The target was the bacterial cell division protein ZapB: MTEEDKRLLKTFEGKLQNLIYLFGEQKKEIAMLRQLLVAKEAEIVRLEESRKELESKYANLKAARIISINDNELRDTKKRLADLVREVDKCIALLNE

The starting design was a 91-residue minibinder: SRNERQKAEIEGILARAQNREIAADDALADGKRLQKIAADDPEKDPDLEAFKAASVALIQEIQANKAEAISLSKTVLGDDDRVLELEADLS

Backbone model:
Amino acid sequence: MTEEDKRLLKTFEGKLQNLIYLFGEQKKEIAMLRQLLVAKEAEIVRLEESRKELESKYANLKAARIISINDNELRDTKKRLADLVREVDKCIALLNE
Amino acid sequence: SRNERQKAEIEGILARAQNREIAADDALADGKRLQKIAADDPEKDPDLEAFKAASVALIQEIQANKAEAISLSKTVLGDDDRVLELEADLS
Repeated sequence: MTEEDKRLLKTFEGKLQNLIYLFGEQKKEIAMLRQLLVAKEAEIVRLEESRKELESKYANLKAARIISINDNELRDTKKRLADLVREVDKCIALLNE
Repeated sequence: SRNERQKAEIEGILARAQNREIAADDALADGKRLQKIAADDPEKDPDLEAFKAASVALIQEIQANKAEAISLSKTVLGDDDRVLELEADLS
């Protein structure tokens, strides 16, 4: 090996030692990023579930309002029929005595 | 706020990974020159050959690790934006 080759090898060894240090630091950062990713993905799932529950509650409240409106119309019809039956019974009673 | 500090930390990780890629490329160039010199050298030392092979493999692993750090940083930042979007929808 020439003197120039020995100098290049020493320079490379220095650069490699620095890279080994930086690699160790980056492994720690990757581990932290993986933990953050798991946490963020879980938060997204939770928020999507909450949104679906809210949408379901709104749909149920909207349907219950429509059912309540139709029930009032049915109740009015039943009341009208009951009143008519009472009027007919009253008329029958008057005619028989 | 805690979310702003976490985002800045992730952006710092991304910037460092990108800068370290340059250092890895520089070292890899030196390693390739050494491999060429070793191929021309009639003196073959098994320990030196093992060192060169391990060194090139390690640098390649470091480059893959930096690519992973960059990819993960971008993914986490995107997920953070998605969380903020969903929180706004729920408010």

The site ran along a ZapB helix, roughly from Asp5 to Arg51. Two binder helices lay against a hydrophobic stripe that included target Phe12, Leu19, Phe23, Leu33, Ile44 and Leu47, bordered by charged residues. All complexes were computer models, and the binding outcomes were predicted from them rather than measured. Each variant introduced two binder mutations into the best design so far.

The first variant changed Ala23 to Leu and Asp79 to Ala. Ala23 had grazed target Leu19, while Asp79 had rested against target Ile44, close to Glu41. Predicted affinity increased greatly, and both mutations were kept. Leu23 lightly touched target Asn18, Leu19 and Leu22, and Ala79 brushed target Leu37, Lys40 and Ile44. Relief of repulsion between two acids and better hydrophobic coverage may both have contributed.

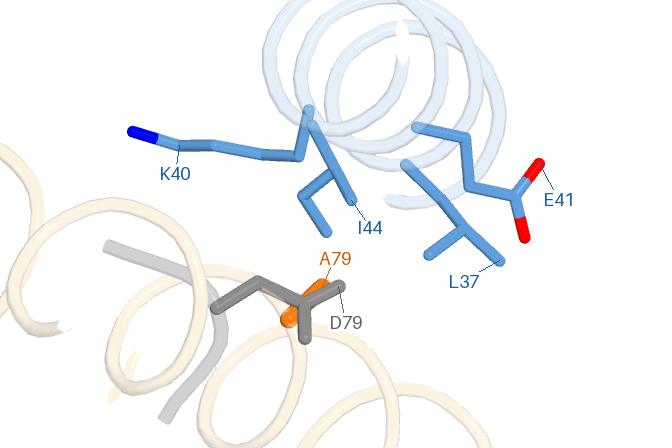
Binder Asp79 (gray) to Ala (orange), with target Leu37, Lys40, Glu41 and Ile44 in blue. The close-ups each come from a single predicted structure, whose polar contacts are dashed; the text counts only contacts that most of the models share.

Arg20 to Val was paired with Ala27 to Asp. Arg20 had contacted target Leu22, hydrogen-bonded to Gln26 and formed a salt bridge with Glu29; Ala27 had touched target Lys15. The result was a large decrease in predicted affinity. Val20 retained only target Leu22, while Asp27 lay among target Phe12, Lys15 and Leu19 and hydrogen-bonded to the Leu16 backbone. Losing arginine's polar contacts, placing a carboxylate in largely nonpolar surroundings, or both probably caused the decline.

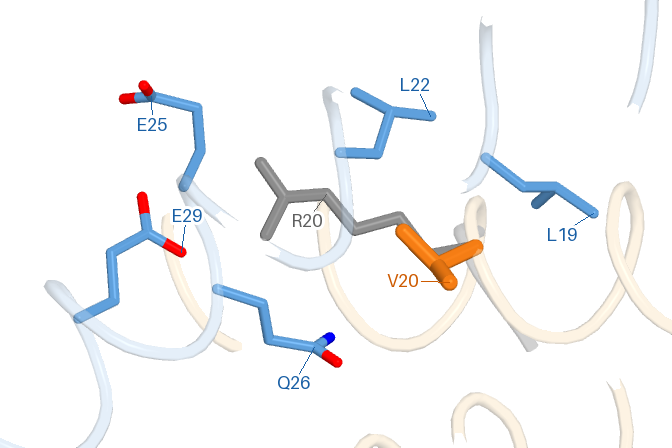
Arg20 to Val, beside target Leu22, Gln26 and Glu29.

Leu34 to Ser and Leu72 to Gln followed. Leu34 had nestled against target Leu8, Leu9 and Phe12, and Leu72 against target Ile30, Leu33 and Arg34. Predicted affinity decreased. Ser34 reached only target Phe12 and Gln72 only target Leu33, suggesting that polar side chains covered these hydrophobic patches less well.

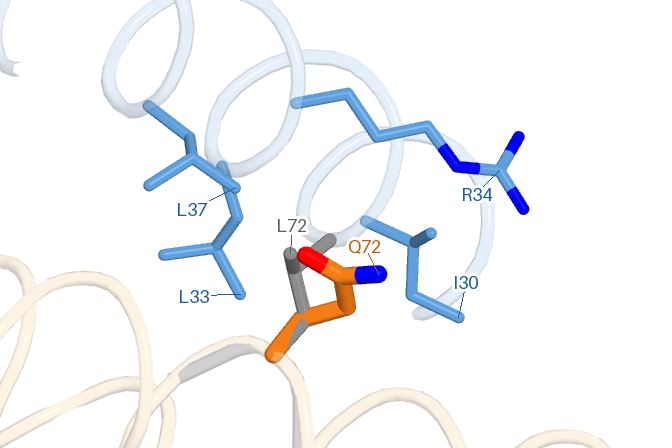
Leu72 to Gln, with target Ile30, Leu33, Arg34 and Leu37.

The next variant combined Ile10 to Val with Asp80 to Leu. Ile10 had contacted target Leu33 and Leu36, and Asp80 had formed a salt bridge with target Lys40. Predicted affinity increased, making this the best design so far. Val10 kept target Leu33, and Leu80 lay against target Lys40, which gained a hydrogen bond from binder Asn3 and contact with binder Val83, though it also neared binder Arg2. Packing around the lysine's hydrocarbon stem may have outweighed the lost salt bridge, but neither mutation was tested alone.

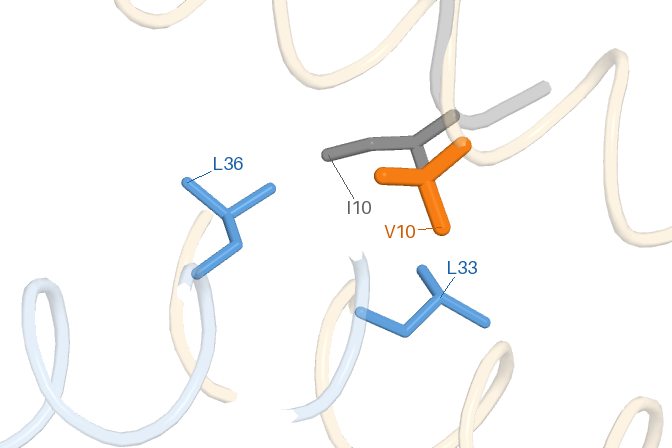
Ile10 to Val, near target Leu33 and Leu36.

Asp30 to Glu came with Lys66 to Tyr. Asp30 had touched target Leu8 and Phe12 and paired with Lys15, whereas Lys66 had scarcely reached target Gln26. Predicted affinity was essentially unchanged, and neither mutation was kept. Glu30 preserved the salt bridge but lost target Leu8, while Tyr66 settled against target Gln26, so small gains and losses may have balanced.

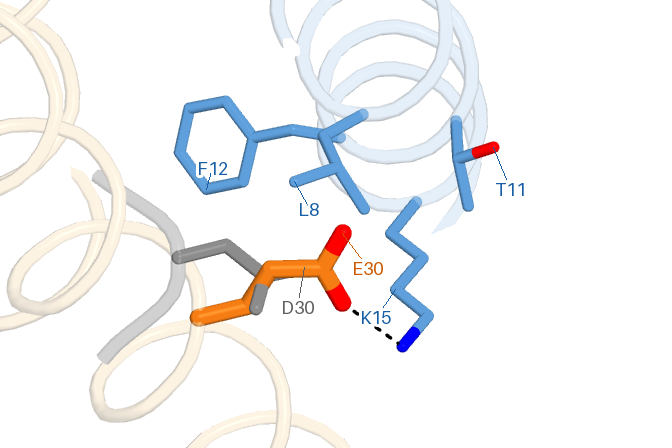
Asp30 to Glu, with target Leu8, Thr11, Phe12 and Lys15.

Another variant carried Ser55 to Glu and Leu86 to Phe. Ser55 had contacted target Phe12, and Leu86 had spanned target Ile44, Leu47, Glu48 and Arg51. With little change in predicted affinity, the pair was set aside. Glu55 only grazed target Phe12, and Phe86 lost target Ile44. The larger side chains apparently offered no better fit.

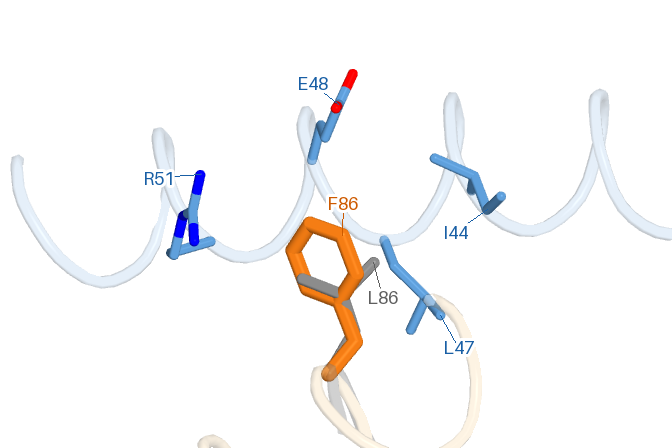
Leu86 to Phe, beside target Ile44, Leu47, Glu48 and Arg51.

Gln6 to Glu was tested with Ala64 to Ser. Gln6 had hydrogen-bonded to target Lys40, and Ala64 had no consistent partner on ZapB. Predicted affinity held level, and the variant was not adopted. Glu6 touched target Leu36 and formed a salt bridge with Lys40, while Ser64 stayed out of contact. Because charged groups must shed water to pair, the bridge may have been worth little more than the hydrogen bond.

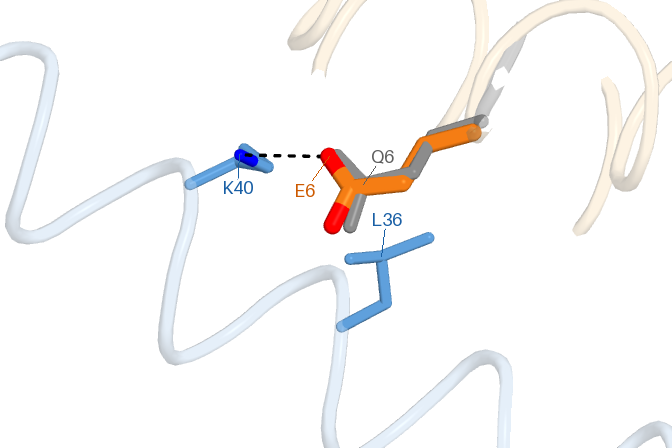
Gln6 to Glu, with target Leu36 and Lys40.

Leu34 to Arg and Leu90 to Lys came next. Leu34 had covered target Leu8, Leu9 and Phe12, and Leu90 had met target Leu47, Ser50 and Arg51. Predicted affinity decreased sharply. Arg34 touched only target Leu8, Lys90 made just a hydrogen bond to target Ser50, and binder Asp30 lost its hydrophobic contacts. The charged replacements probably disrupted packing at both ends of the site, although their shares could not be separated.

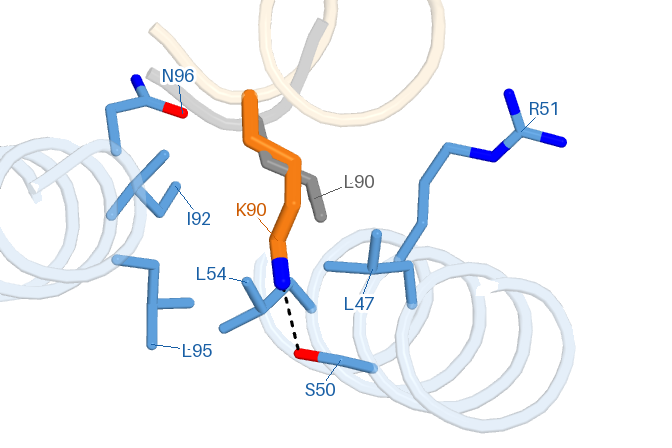
Leu90 to Lys, near target Leu47, Ser50, Arg51 and Leu54.

Ile37 to Lys was combined with Phe51 to Ala. Ile37 had touched target Asp5, and Phe51 had lain against target Leu9, Phe12 and Glu13. No clear shift in predicted affinity followed, so both were dropped. Lys37 formed a salt bridge with target Asp5 and reached Leu8, while Ala51 made only glancing contacts. The new charge pair may have offset the missing ring, or neither change mattered much.

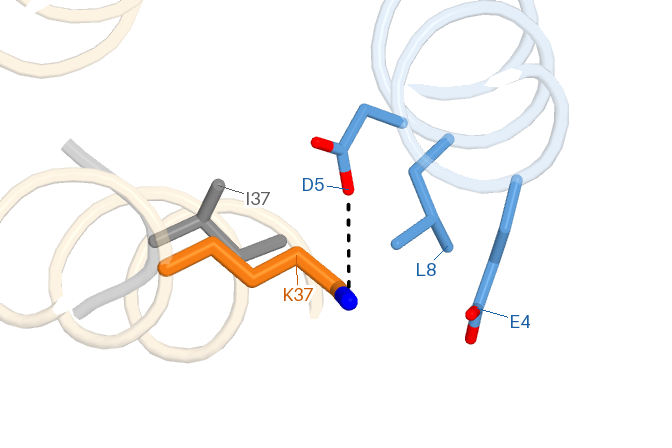
Ile37 to Lys, with target Glu4, Asp5 and Leu8.

A further variant changed Lys52 to Leu and Lys66 to Ile. Lys52 had lacked a stable target contact, and Lys66 had brushed target Gln26. Predicted affinity increased, and both mutations were carried forward. Leu52 now met target Phe12, while Ile66 still only grazed target Gln26. Elsewhere, binder Ala24 reached target Leu19, and binder Asp41 hydrogen-bonded to the backbone of target Met1. Extra burial of the aromatic ring was a plausible reason, though the effect of Leu52 was not isolated.

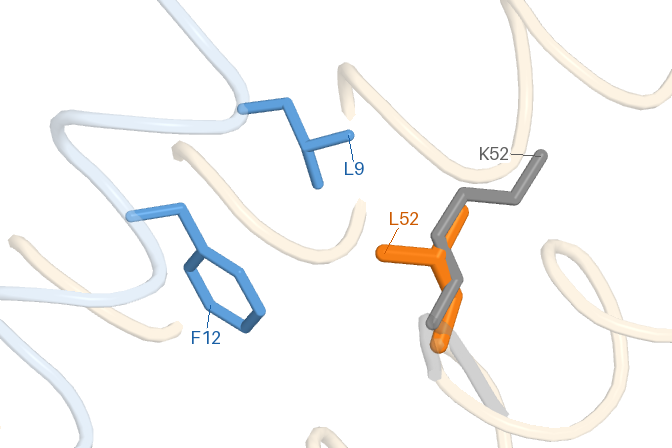
Lys52 to Leu, beside target Leu9 and Phe12.

Leu72 to Ile accompanied Glu87 to Gln. Leu72 had contacted target Ile30 and Leu33, and Glu87 had sat near the like charge of target Glu43. Predicted affinity stayed about the same, and the pair was not retained. Ile72 exchanged target Ile30 for Arg34, and Gln87 touched target Leu47. Similar packing and only weak initial repulsion could explain this.

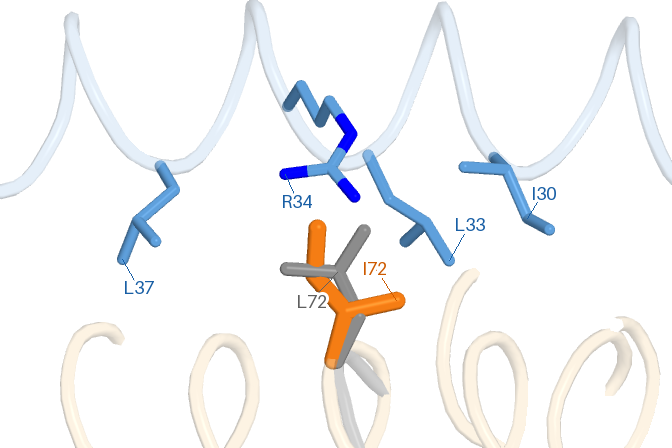
Leu72 to Ile, with target Ile30, Leu33, Arg34 and Leu37.

Arg2 to Phe and Leu23 to Met were then introduced. Arg2 had paired with target Glu43 while lying near Lys40, and Leu23 had skimmed target Asn18, Leu19 and Leu22. The mutations left predicted affinity steady and were discarded. Phe2 grazed target Lys40, and Met23 rested on target Leu22. Removing an attraction and a repulsion together may have had little net effect.

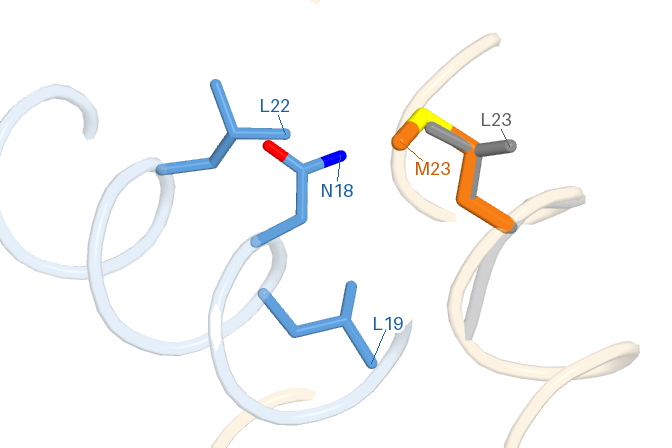
Leu23 to Met, near target Asn18, Leu19 and Leu22.

Ala79 to Ser was paired with Glu87 to Gln. Ala79 had lightly touched target Leu37, Lys40 and Ile44, and Glu87 had again neighbored target Glu43. Predicted affinity hardly moved, and neither was kept. Ser79 remained in loose contact, while Gln87 hydrogen-bonded to target Glu43 and touched Leu47. Both variants containing Gln87 thus suggested little benefit from removing this charge.

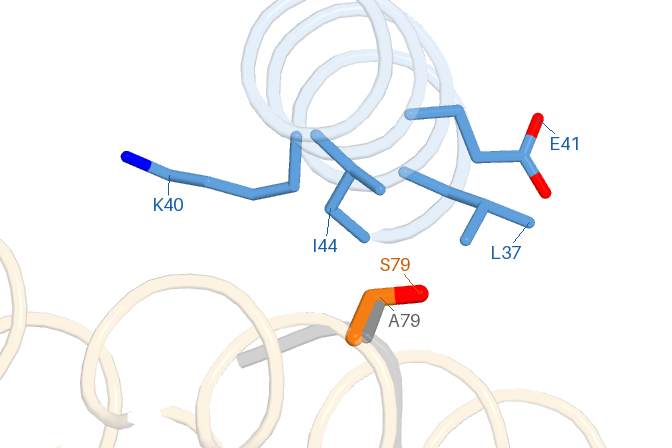
Ala79 to Ser, with target Leu37, Lys40, Glu41 and Ile44.

Leu34 to Met came with Ile66 to Leu. Leu34 had contacted target Leu8, Leu9 and Phe12, and Ile66 had just reached target Gln26. Comparable predicted affinity left the best design so far in place. Met34 held target Leu8 and Leu9 but lost Phe12, and Leu66 met target Gln26 more fully. Methionine probably preserved enough hydrophobic coverage.

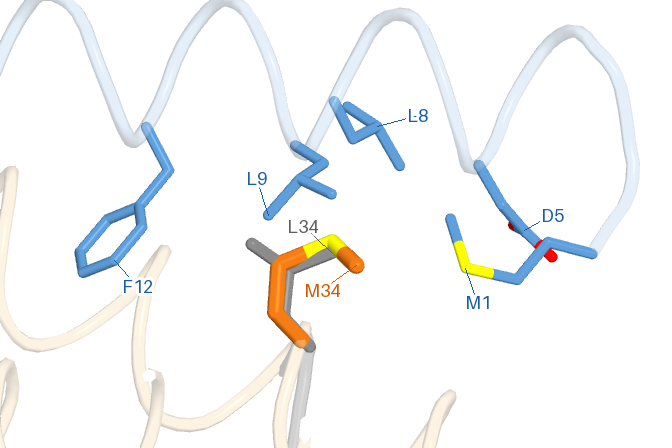
Leu34 to Met, beside target Leu8, Leu9 and Phe12.

Glu68 to Asp was tested with Val83 to Ile. Glu68 had touched target Ile30 and formed a salt bridge with Arg34; Val83 had contacted target Lys40, Glu43 and Ile44. Predicted affinity was similar, and the variant was set aside. The shorter Asp68 lost steady contact with ZapB, while Ile83 added target Leu47, possibly in compensation.

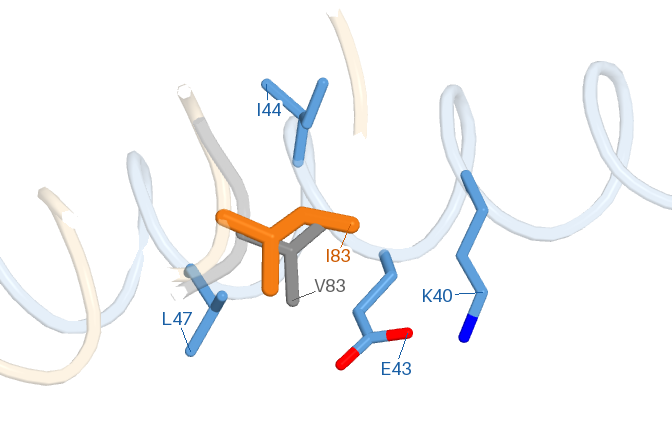
Val83 to Ile, with target Lys40, Glu43, Ile44 and Leu47.

Gly31 to Leu was combined with Arg82 to Asn. Gly31 had skirted target Phe12, while Arg82 had touched target Ile44 and paired with Glu48 near Arg51. There was no appreciable change in predicted affinity, and neither mutation was adopted. Leu31 contacted target Phe12 as binder Leu52 lost it, suggesting that one leucine merely stood in for the other. Asn82 kept target Ile44 but shed both the salt bridge and the repulsion.

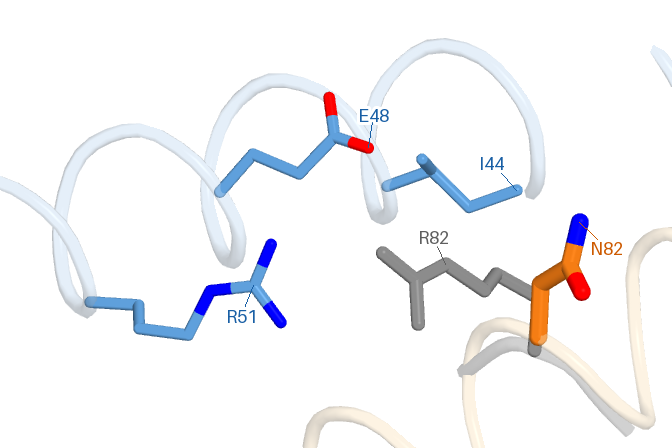
Arg82 to Asn, near target Ile44, Glu48 and Arg51.

The best design overall carried Ile10 to Val, Ala23 to Leu, Lys52 to Leu, Lys66 to Ile, Asp79 to Ala and Asp80 to Leu. Its interface was modeled with confidence, and its predicted affinity was far above that of the starting design.

Its sequence was: SRNERQKAEVEGILARAQNREILADDALADGKRLQKIAADDPEKDPDLEAFLAASVALIQEIQANIAEAISLSKTVLGALDRVLELEADLS

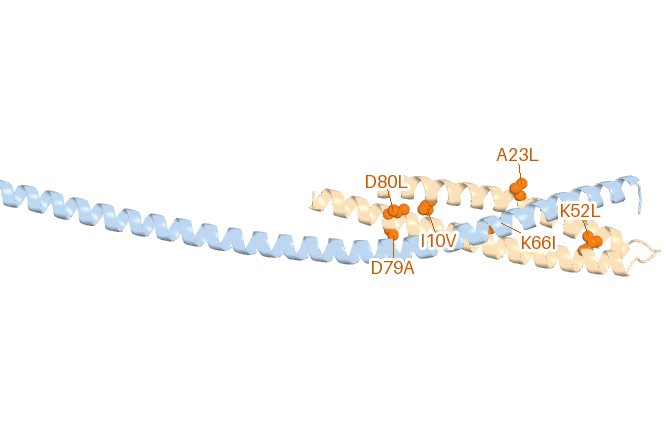
The whole final complex, with ZapB in pale blue, the binder in pale orange and side chains that differ from the start as orange spheres.

Overall, the predictions favored hydrophobic coverage along the ZapB helix. This came from binder Leu34 and Leu52 around target Phe12, binder Val10 and Leu72 at target Leu33, and binder Leu86 and Leu90 at target Leu47. Binder Ile59 and Ile62 covered the middle of the stripe but were never varied. The favored combinations also placed nonpolar residues at binder positions 23 and 66, a small neutral residue at 79 and leucine at 80. Along the edge, the best design retained binder Arg20 against target Gln26 and Glu29, and an acid at binder position 30 against target Lys15.

Conservative hydrophobic swaps and adjustments to peripheral salt bridges generally made little predicted difference. The predictions disfavored variants with polar or charged residues in place of binder Leu34, Leu72 and Leu90, as well as the loss of Arg20 combined with an acid in place of the small Ala27. Because the mutations came in pairs, these preferences were firmer for the combinations than for any single position.